The target is a SufE family protein from unclassified Opitutaceae.

Target sequence: MTVRDLQHQLIEDYGFIENRQERLGAIVDAARTQPTFSEDERNETHLVPGCTSRVWLIGEYTEGVCRFRSDCDSPMVRGLVALLCKSYDGVAPADAASTASAVLEELGVTRDLSPTRQNGLAAVRQRIAALARGWM

Starting minibinder sequence: MVTVEEIERRVEARYGKYLEKFLREMRERGMSEKRARNVFFIMARRPNGGNLPSDEELEAAIQRFLRHQ

Predicted starting complex, target first:
Amino acid sequence: MTVRDLQHQLIEDYGFIENRQERLGAIVDAARTQPTFSEDERNETHLVPGCTSRVWLIGEYTEGVCRFRSDCDSPMVRGLVALLCKSYDGVAPADAASTASAVLEELGVTRDLSPTRQNGLAAVRQRIAALARGWM
Amino acid sequence: MVTVEEIERRVEARYGKYLEKFLREMRERGMSEKRARNVFFIMARRPNGGNLPSDEELEAAIQRFLRHQ
Repeated sequence: MTVRDLQHQLIEDYGFIENRQERLGAIVDAARTQPTFSEDERNETHLVPGCTSRVWLIGEYTEGVCRFRSDCDSPMVRGLVALLCKSYDGVAPADAASTASAVLEELGVTRDLSPTRQNGLAAVRQRIAALARGWM
Repeated sequence: MVTVEEIERRVEARYGKYLEKFLREMRERGMSEKRARNVFFIMARRPNGGNLPSDEELEAAIQRFLRHQ
């Protein structure tokens, strides 16, 4: 699977929800099924710099593909970051490093975010690319 | 704390016939079973005050999804 394929699938899976507030709610609700990070995982090494909310990101590289997990205390931010991470889950490092997912923009859930929140999401993307470059 | 497996069991028990029909229709359209199940659970767990949707609400969501494909 490529980032392009994954973002397309995610856009289709949520796109039938026409109301943007309902769509955001579904995204947030889906993230509730993900395990939160342990205290040991919520450390300074995993913290994403440049986010005003505390966002933790753990990347792993196994058998030629990347895996990404995230956590955040804000339910909305956690949902947005989790969906962004799904765009990169199971892709080759070169693809994760070079291809930016448009999933959040295409689903219309970034339209009302403050510049600070938008910068935080960009910081998460930059951290994903940096981790992926390290596995190339 | 409600597990993913418990949530899925509740949805399957409540909506089993709808799920079976949806999986068949999505398979005919080339969608994997795993992805089709995930989409179905998005429809069945949509925020609506914490309650599961009525059969009419679920059918409307399914038809809306099919129209967007």

All structures and changes in binding described here are computed, not measured.

Problem 1. The reference, meaning the best design so far, is at first the starting binder. Is R35→T + H68→L a predicted upgrade?

Solution. No, a predicted downgrade. In the binder's second helix, R35 forms salt bridges with target E12 and D13 and a hydrogen bond to the backbone of Q9. In its third helix, H68 rests against target F16. The variant cannot be placed reliably on the target. Lost charge pairing is a plausible cause, but this step does not separate the two mutations.

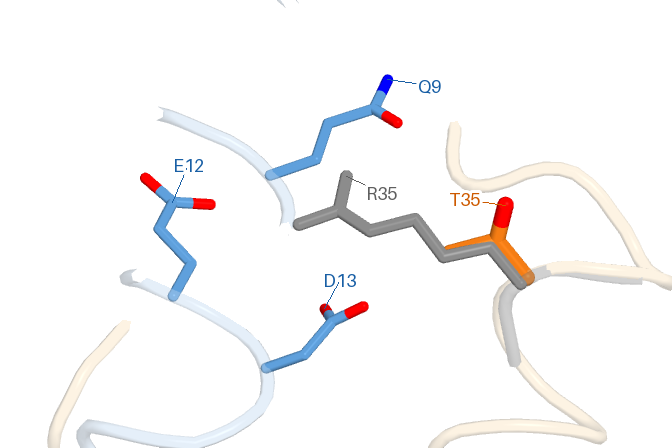
R35→T overlaid on the reference pose near target Q9, E12 and D13, with the old side chain gray, the new one orange and target residues blue. In every panel, a dashed line is a polar contact in that particular model; some don't hold up in repeat predictions, and the text doesn't count them.

Problem 2. After V4→P + R64→K, is the binder expected to bind more or less avidly?

Solution. More avidly, the prediction suggests, and both mutations enter the reference. In the binder's first helix, P4 touches target T33 as valine did. In the third, K64 keeps arginine's contact with target F16 but drops the one with E18. Proline often suits the start of a helix and may steady this one, though either mutation could be responsible.

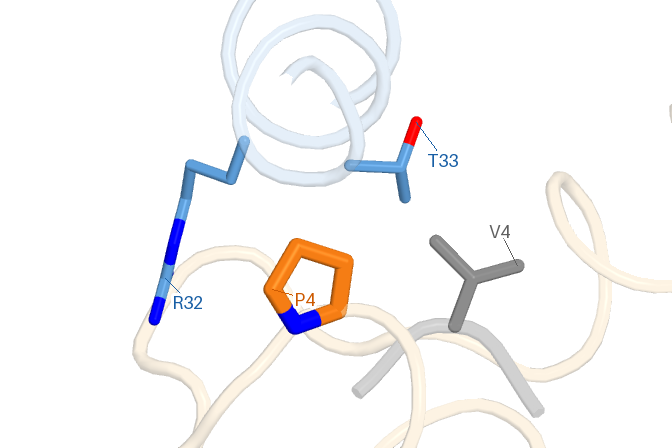
V4→P beside target R32 and T33.

Problem 3. Indicate whether R45→E raises, lowers or preserves predicted binding.

Solution. It lowers predicted binding, so the reference stands. Binder R45, in the loop after the second helix, hydrogen-bonds to the backbone of target D29 but lies near the positive R32. Glutamate removes that repulsion, yet only grazes target D29, R32 and T33. Losing the hold on D29 seems to outweigh both this relief and a new contact between binder R46 and target I17.

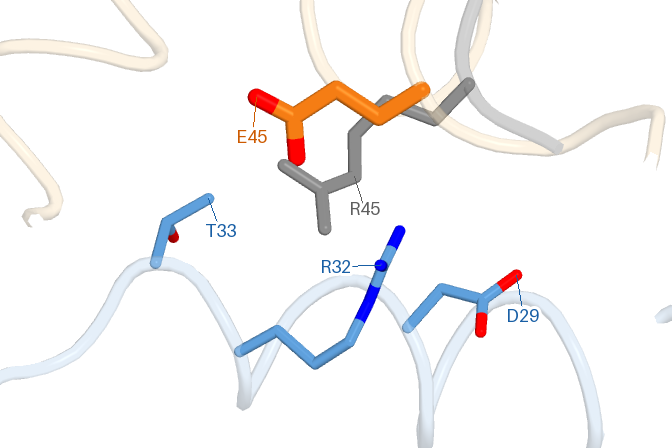
R45→E with target D29, R32 and T33.

Problem 4. Could you say whether M43→I improves the binder's modelled affinity?

Solution. Yes, modelled affinity improves, and I43 is carried forward. Both side chains reach from the second helix to target F16. The branched, less flexible isoleucine may give up less freedom on settling against that ring. Binder R45 also ceases to crowd the like-charged target R32, which may contribute.

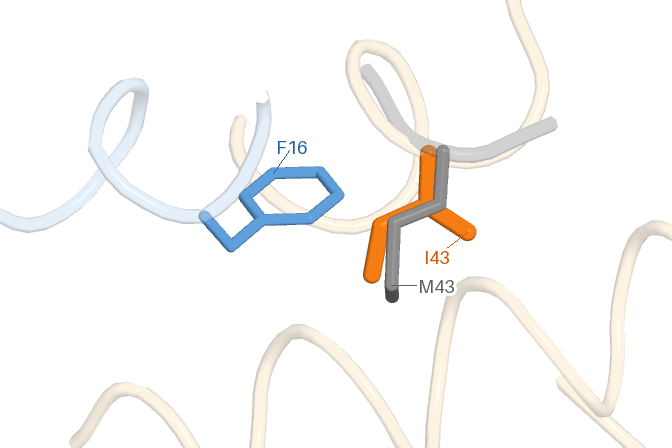
M43→I next to target F16.

Problem 5. Rate I42→Y for predicted binding: helps, hurts or neutral?

Solution. It is predicted to hurt badly, and I42 stays. This second-helix isoleucine nestles against target Y14 and F16, whereas the tyrosine variant finds no dependable binding position. The ring may be too bulky for the site, or its hydroxyl costly to bury.

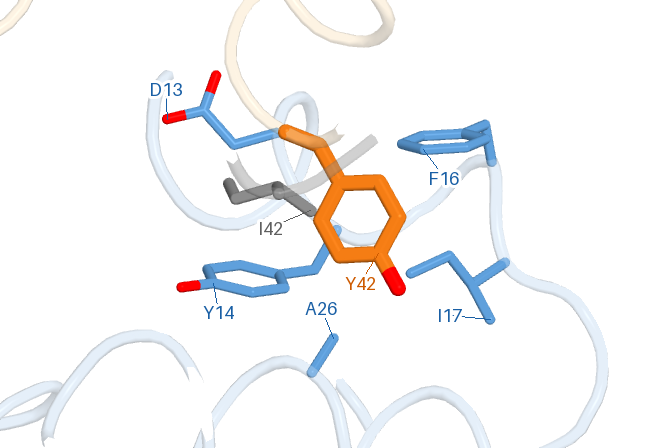
I42→Y among target D13, Y14, F16, I17 and A26.

Problem 6. Imagine a binder that differs from the reference only by I42→F. How would its computed affinity compare?

Solution. Computed affinity is far lower, so the mutation is dropped. Isoleucine's contacts with target Y14 and F16 again give way to an uncertain placement. Phenylalanine has no hydroxyl, so size and shape are the likelier explanation for both results: this site appears to suit a compact, branched side chain better than a ring.

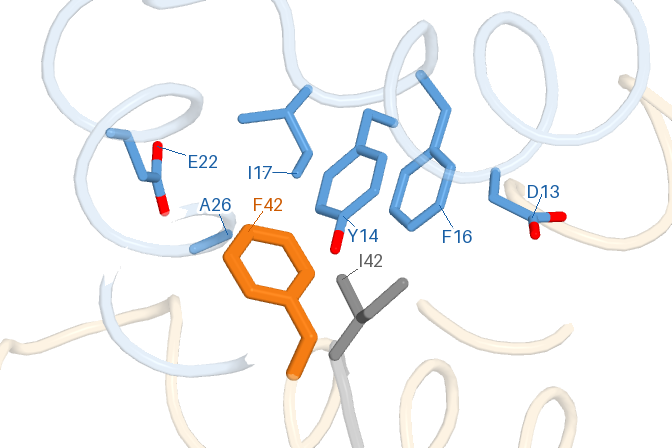
I42→F among target D13, Y14, F16, I17, E22 and A26.

Problem 7. Is R35→T on its own an upgrade in predicted binding?

Solution. No, it is a large predicted downgrade, and the reference is unchanged. Binder R35 lies along target Q9 and D13 and pairs with the acidic E12 and D13. With the short, neutral threonine, no trustworthy complex emerges. This mutation is therefore damaging without H68→L, although the reference has changed since step 1 and the two losses cannot be compared directly.

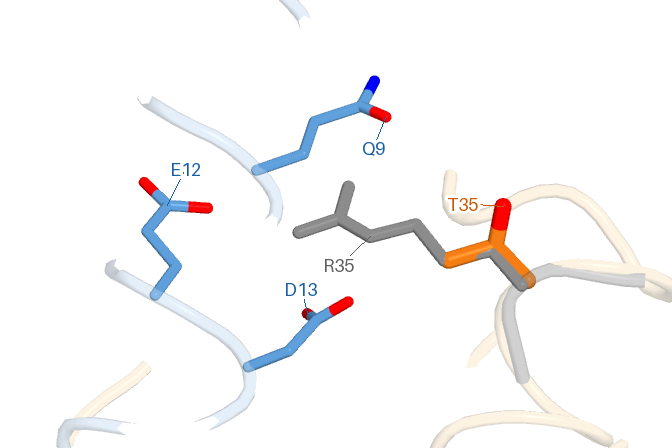
R35→T overlaid on the reference pose, with target Q9, E12 and D13.

Problem 8. After R35→L, does the modelled binder hold the target more or less avidly?

Solution. Far less avidly, by the prediction, so R35 remains. Leucine generally suits a helix better than threonine, yet the binder's position is again unresolved. A nonpolar side chain cannot replace the salt bridges to target E12 and D13, which suggests that these matter more here than helix preference.

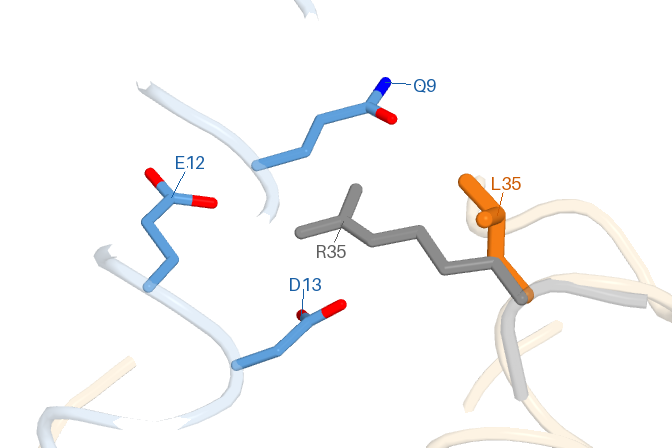
R35→L superposed on the reference pose near target Q9, E12 and D13.

Problem 9. With I43 now in the reference, indicate whether R45→E raises, lowers or preserves computed binding.

Solution. It lowers computed binding again and is set aside. Binder R45 now touches target A26 and forms a salt bridge with D29. Glutamate pairs with target R32 instead, while binder R46 gains contact with target I17. This patch offers partners for either charge, but a bridge to R32 apparently does not make up for leaving D29.

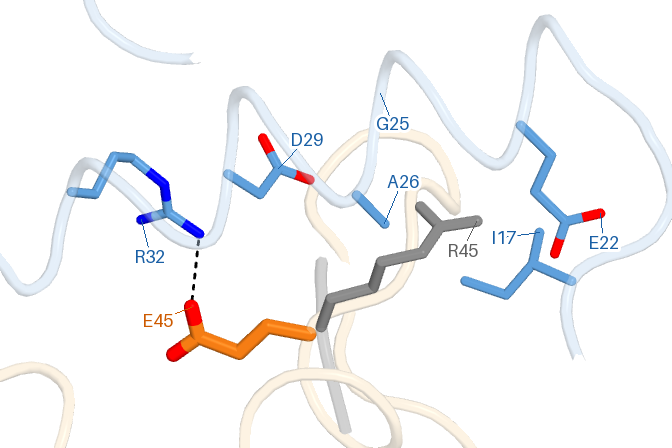
R45→E with target I17, E22, G25, A26, D29 and R32.

Problem 10. Please say whether R45→Q improves the predicted affinity.

Solution. No, predicted affinity drops sharply, and the reference holds. Where arginine engaged target A26 and D29, glutamine leaves the complex too uncertain to assign contacts. It is shorter and neutral, and may offer neither a charge pair nor enough surface to lie against this part of the target.

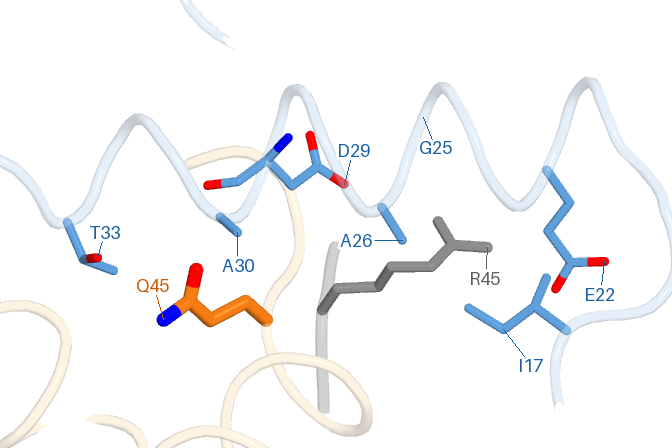
R45→Q overlaid on the reference pose, with target I17, E22, G25, A26, D29, A30 and T33.

Problem 11. Rate the expected effect of R35→H: helps, hurts or neutral?

Solution. It hurts expected binding severely and is not kept. Arginine's contacts with target Q9, E12 and D13 are replaced by no well-defined arrangement. Histidine can form hydrogen bonds, but it is shorter and mostly uncharged at neutral pH, so polarity alone seems insufficient for this acidic pair.

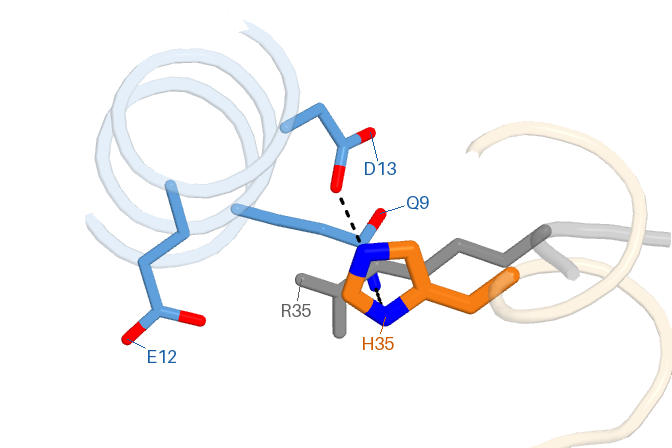
R35→H beside target Q9, E12 and D13.

Problem 12. Suppose a binder differs from the reference only by R35→S + R45→P. How would its predicted affinity compare?

Solution. Predicted affinity is much lower, and neither mutation is retained. The pair removes the arginines that bridge to target E12 and D13 and to D29, and the binder has no reliable placement. Serine's lack of length and charge fits the other losses at position 35, and proline may distort the loop, but their shares are unknown.

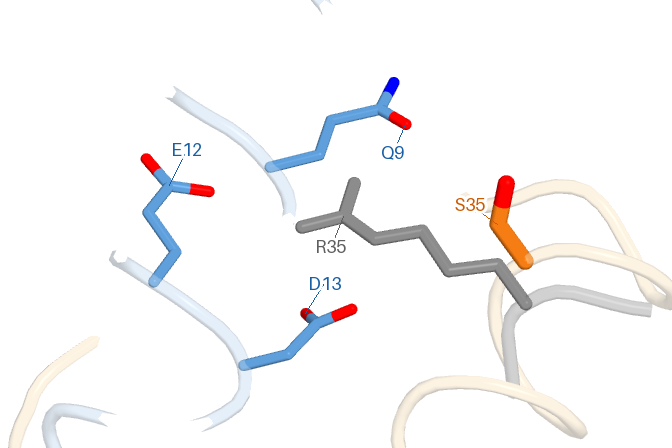
R35→S superposed on the reference pose, with target Q9, E12 and D13.

Problem 13. Is E8→I a computed upgrade?

Solution. Yes, a large computed upgrade, and I8 joins the reference. Binder E8, in the first helix, has no consistent contact with the target, while isoleucine meets target T33. A nonpolar side chain may sit more comfortably by threonine's methyl group than a carboxylate does, though this modest contact hardly explains the size of the gain.

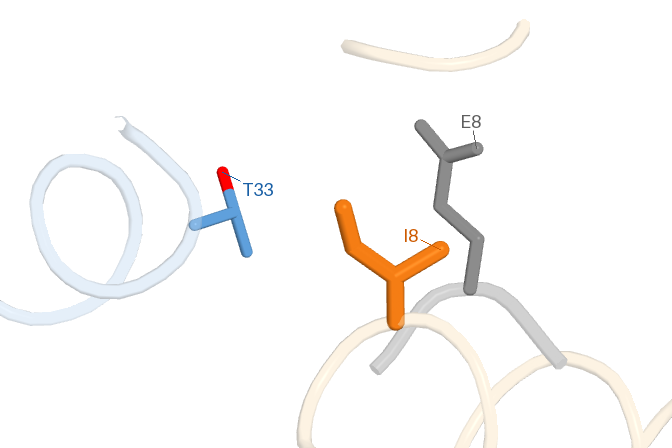
E8→I beside target T33.

Problem 14. After R45→Y, is the binder predicted to bind more or less avidly?

Solution. More avidly, according to the prediction, so Y45 is adopted. Arginine touched target D29 and formed a salt bridge with it. Tyrosine gives up the bridge but lies against both D29 and R32, and binder R46 gains packing with D29. Positive charge is thus dispensable at position 45. Given the glutamate and glutamine results, what seems to count is a large side chain with a flat face to cover this patch.

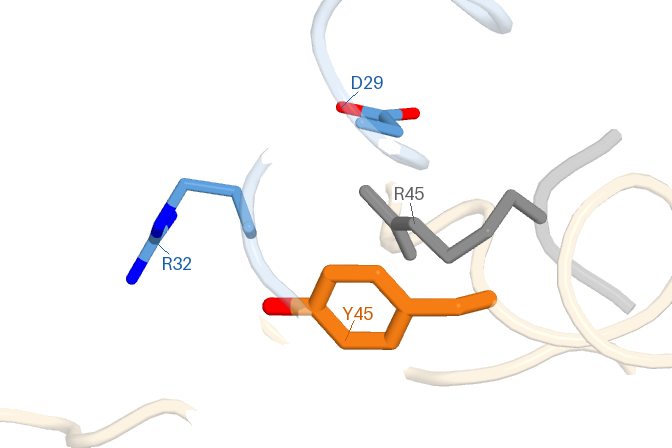
R45→Y with target D29 and R32.

Problem 15. Indicate whether H68→E raises, lowers or preserves modelled binding.

Solution. It lowers modelled binding greatly, and H68 stays. The histidine touches target G15 and F16 and hydrogen-bonds to the G15 backbone. Glutamate keeps only the F16 contact and brings a negative charge near target E18. Elsewhere, binder R46 loses its packing and salt bridge with target D29, so the repulsion and the missing hydrogen bond may unsettle the wider interface.

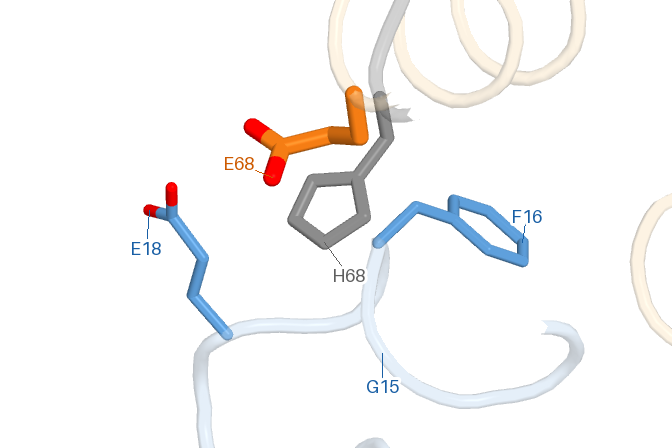
H68→E near target G15, F16 and E18.

Problem 16. Would you expect F65→Y to improve the computed affinity?

Solution. No, computed affinity is about steady, and the reference keeps F65. Either ring reaches from the third helix to target F16, so the hydroxyl appears tolerated without adding much. Binder R35 gains a hydrogen bond to the backbone of target Q9, with no evident net benefit.

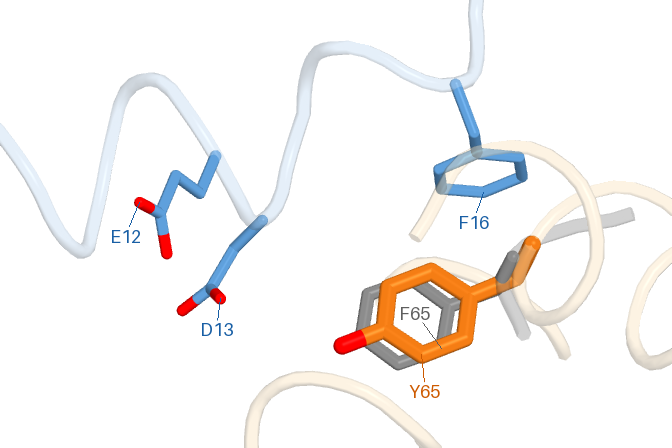
F65→Y with target E12, D13 and F16.

Problem 17. Rate R46→L for modelled binding: helps, hurts or neutral?

Solution. It hurts modelled binding heavily, so R46 is retained. This loop arginine rests on target A26 and D29 and forms a salt bridge with D29, while leucine scarcely reaches either. With tyrosine at position 45, R46 supplies the loop's charge pairing with D29, which probably makes it hard to replace.

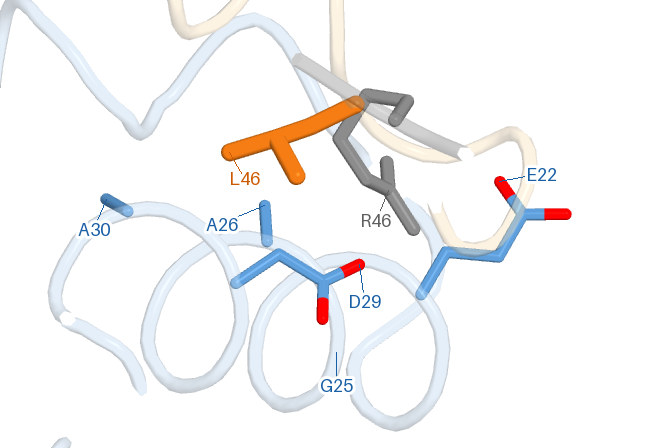
R46→L among target E22, G25, A26, D29 and A30.

Problem 18. Picture the reference altered only by I8→L + R46→N. How would its expected affinity compare?

Solution. Expected affinity is far lower, and both mutations are discarded. Binder L8 actually meets target T33, which I8 only brushes in this reference. Binder P4 and F41 gain contacts with target R32 and A30 respectively, and binder Y45 hydrogen-bonds to R32. However, the short N46 loses the salt bridge and merely skims target E22, A26 and D29. Step 17 makes the loss of R46 the likelier cause, although neither mutation is tested alone.

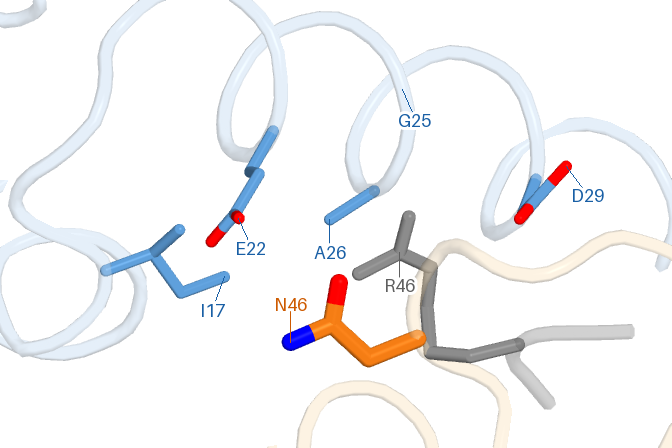
R46→N among target I17, E22, G25, A26 and D29.

Problem 19. Is P4→V + I7→L an upgrade in predicted affinity?

Solution. No, a steep predicted downgrade, and the reference stands. In the first helix, P4 spans target T33, Q34 and P35, whereas valine touches R32 and T33. Binder I7 lies against target R32, which leucine hardly reaches. In the loop, binder Y45 also loses its packing with target R32, and binder R46 with target A26 and D29. The first helix may help position the loop, but the effect cannot be assigned to either mutation.

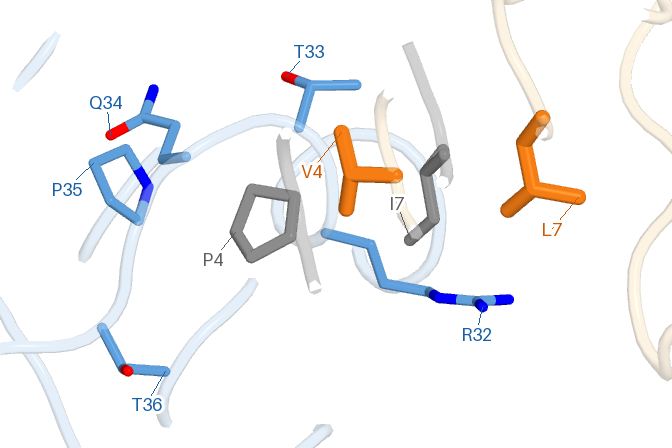
P4→V + I7→L with target R32, T33, Q34, P35 and T36.

The best design overall carries V4→P + E8→I + M43→I + R45→Y + R64→K. It is predicted to bind far better than the starting design, and its interface is modelled with confidence.

Final sequence: MVTPEEIIRRVEARYGKYLEKFLREMRERGMSEKRARNVFFIIAYRPNGGNLPSDEELEAAIQKFLRHQ

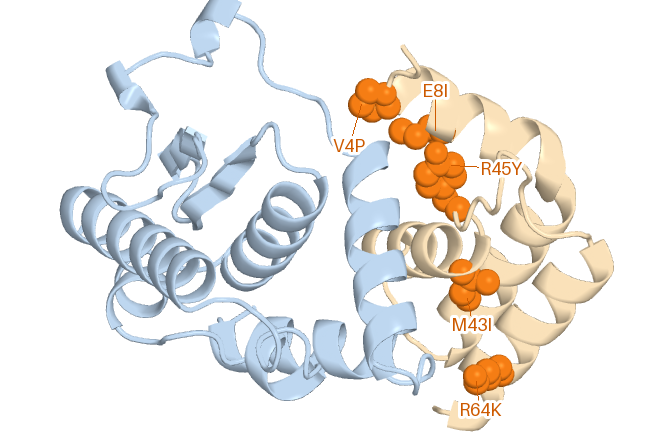
The whole final complex, with the target pale blue, the binder pale orange and the side chains that differ from the start as orange spheres.

The predictions favor a binder that meets the target's acidic sites with long, positive side chains: R35 at target E12 and D13, and R46 at target D29. They also favor surrounding target F16 with binder I42, I43, K64, F65 and H68. Branched aliphatic residues suit positions 42 and 43, either phenylalanine or tyrosine serves at 65, and histidine at 68 adds a hydrogen bond to the backbone of target G15.

Along the target stretch from D29 to P35, the predictions favor a broad tyrosine at binder position 45 and a nonpolar first-helix face made of P4, I7 and I8. Of those three, only I8 is tested alone, and its large predicted benefit comes with only marginal contact in the final design. The changes to avoid are shorter, neutral residues at binder positions 35 and 46, aromatic rings at 42, glutamate or glutamine at 45, and glutamate at 8 or 68.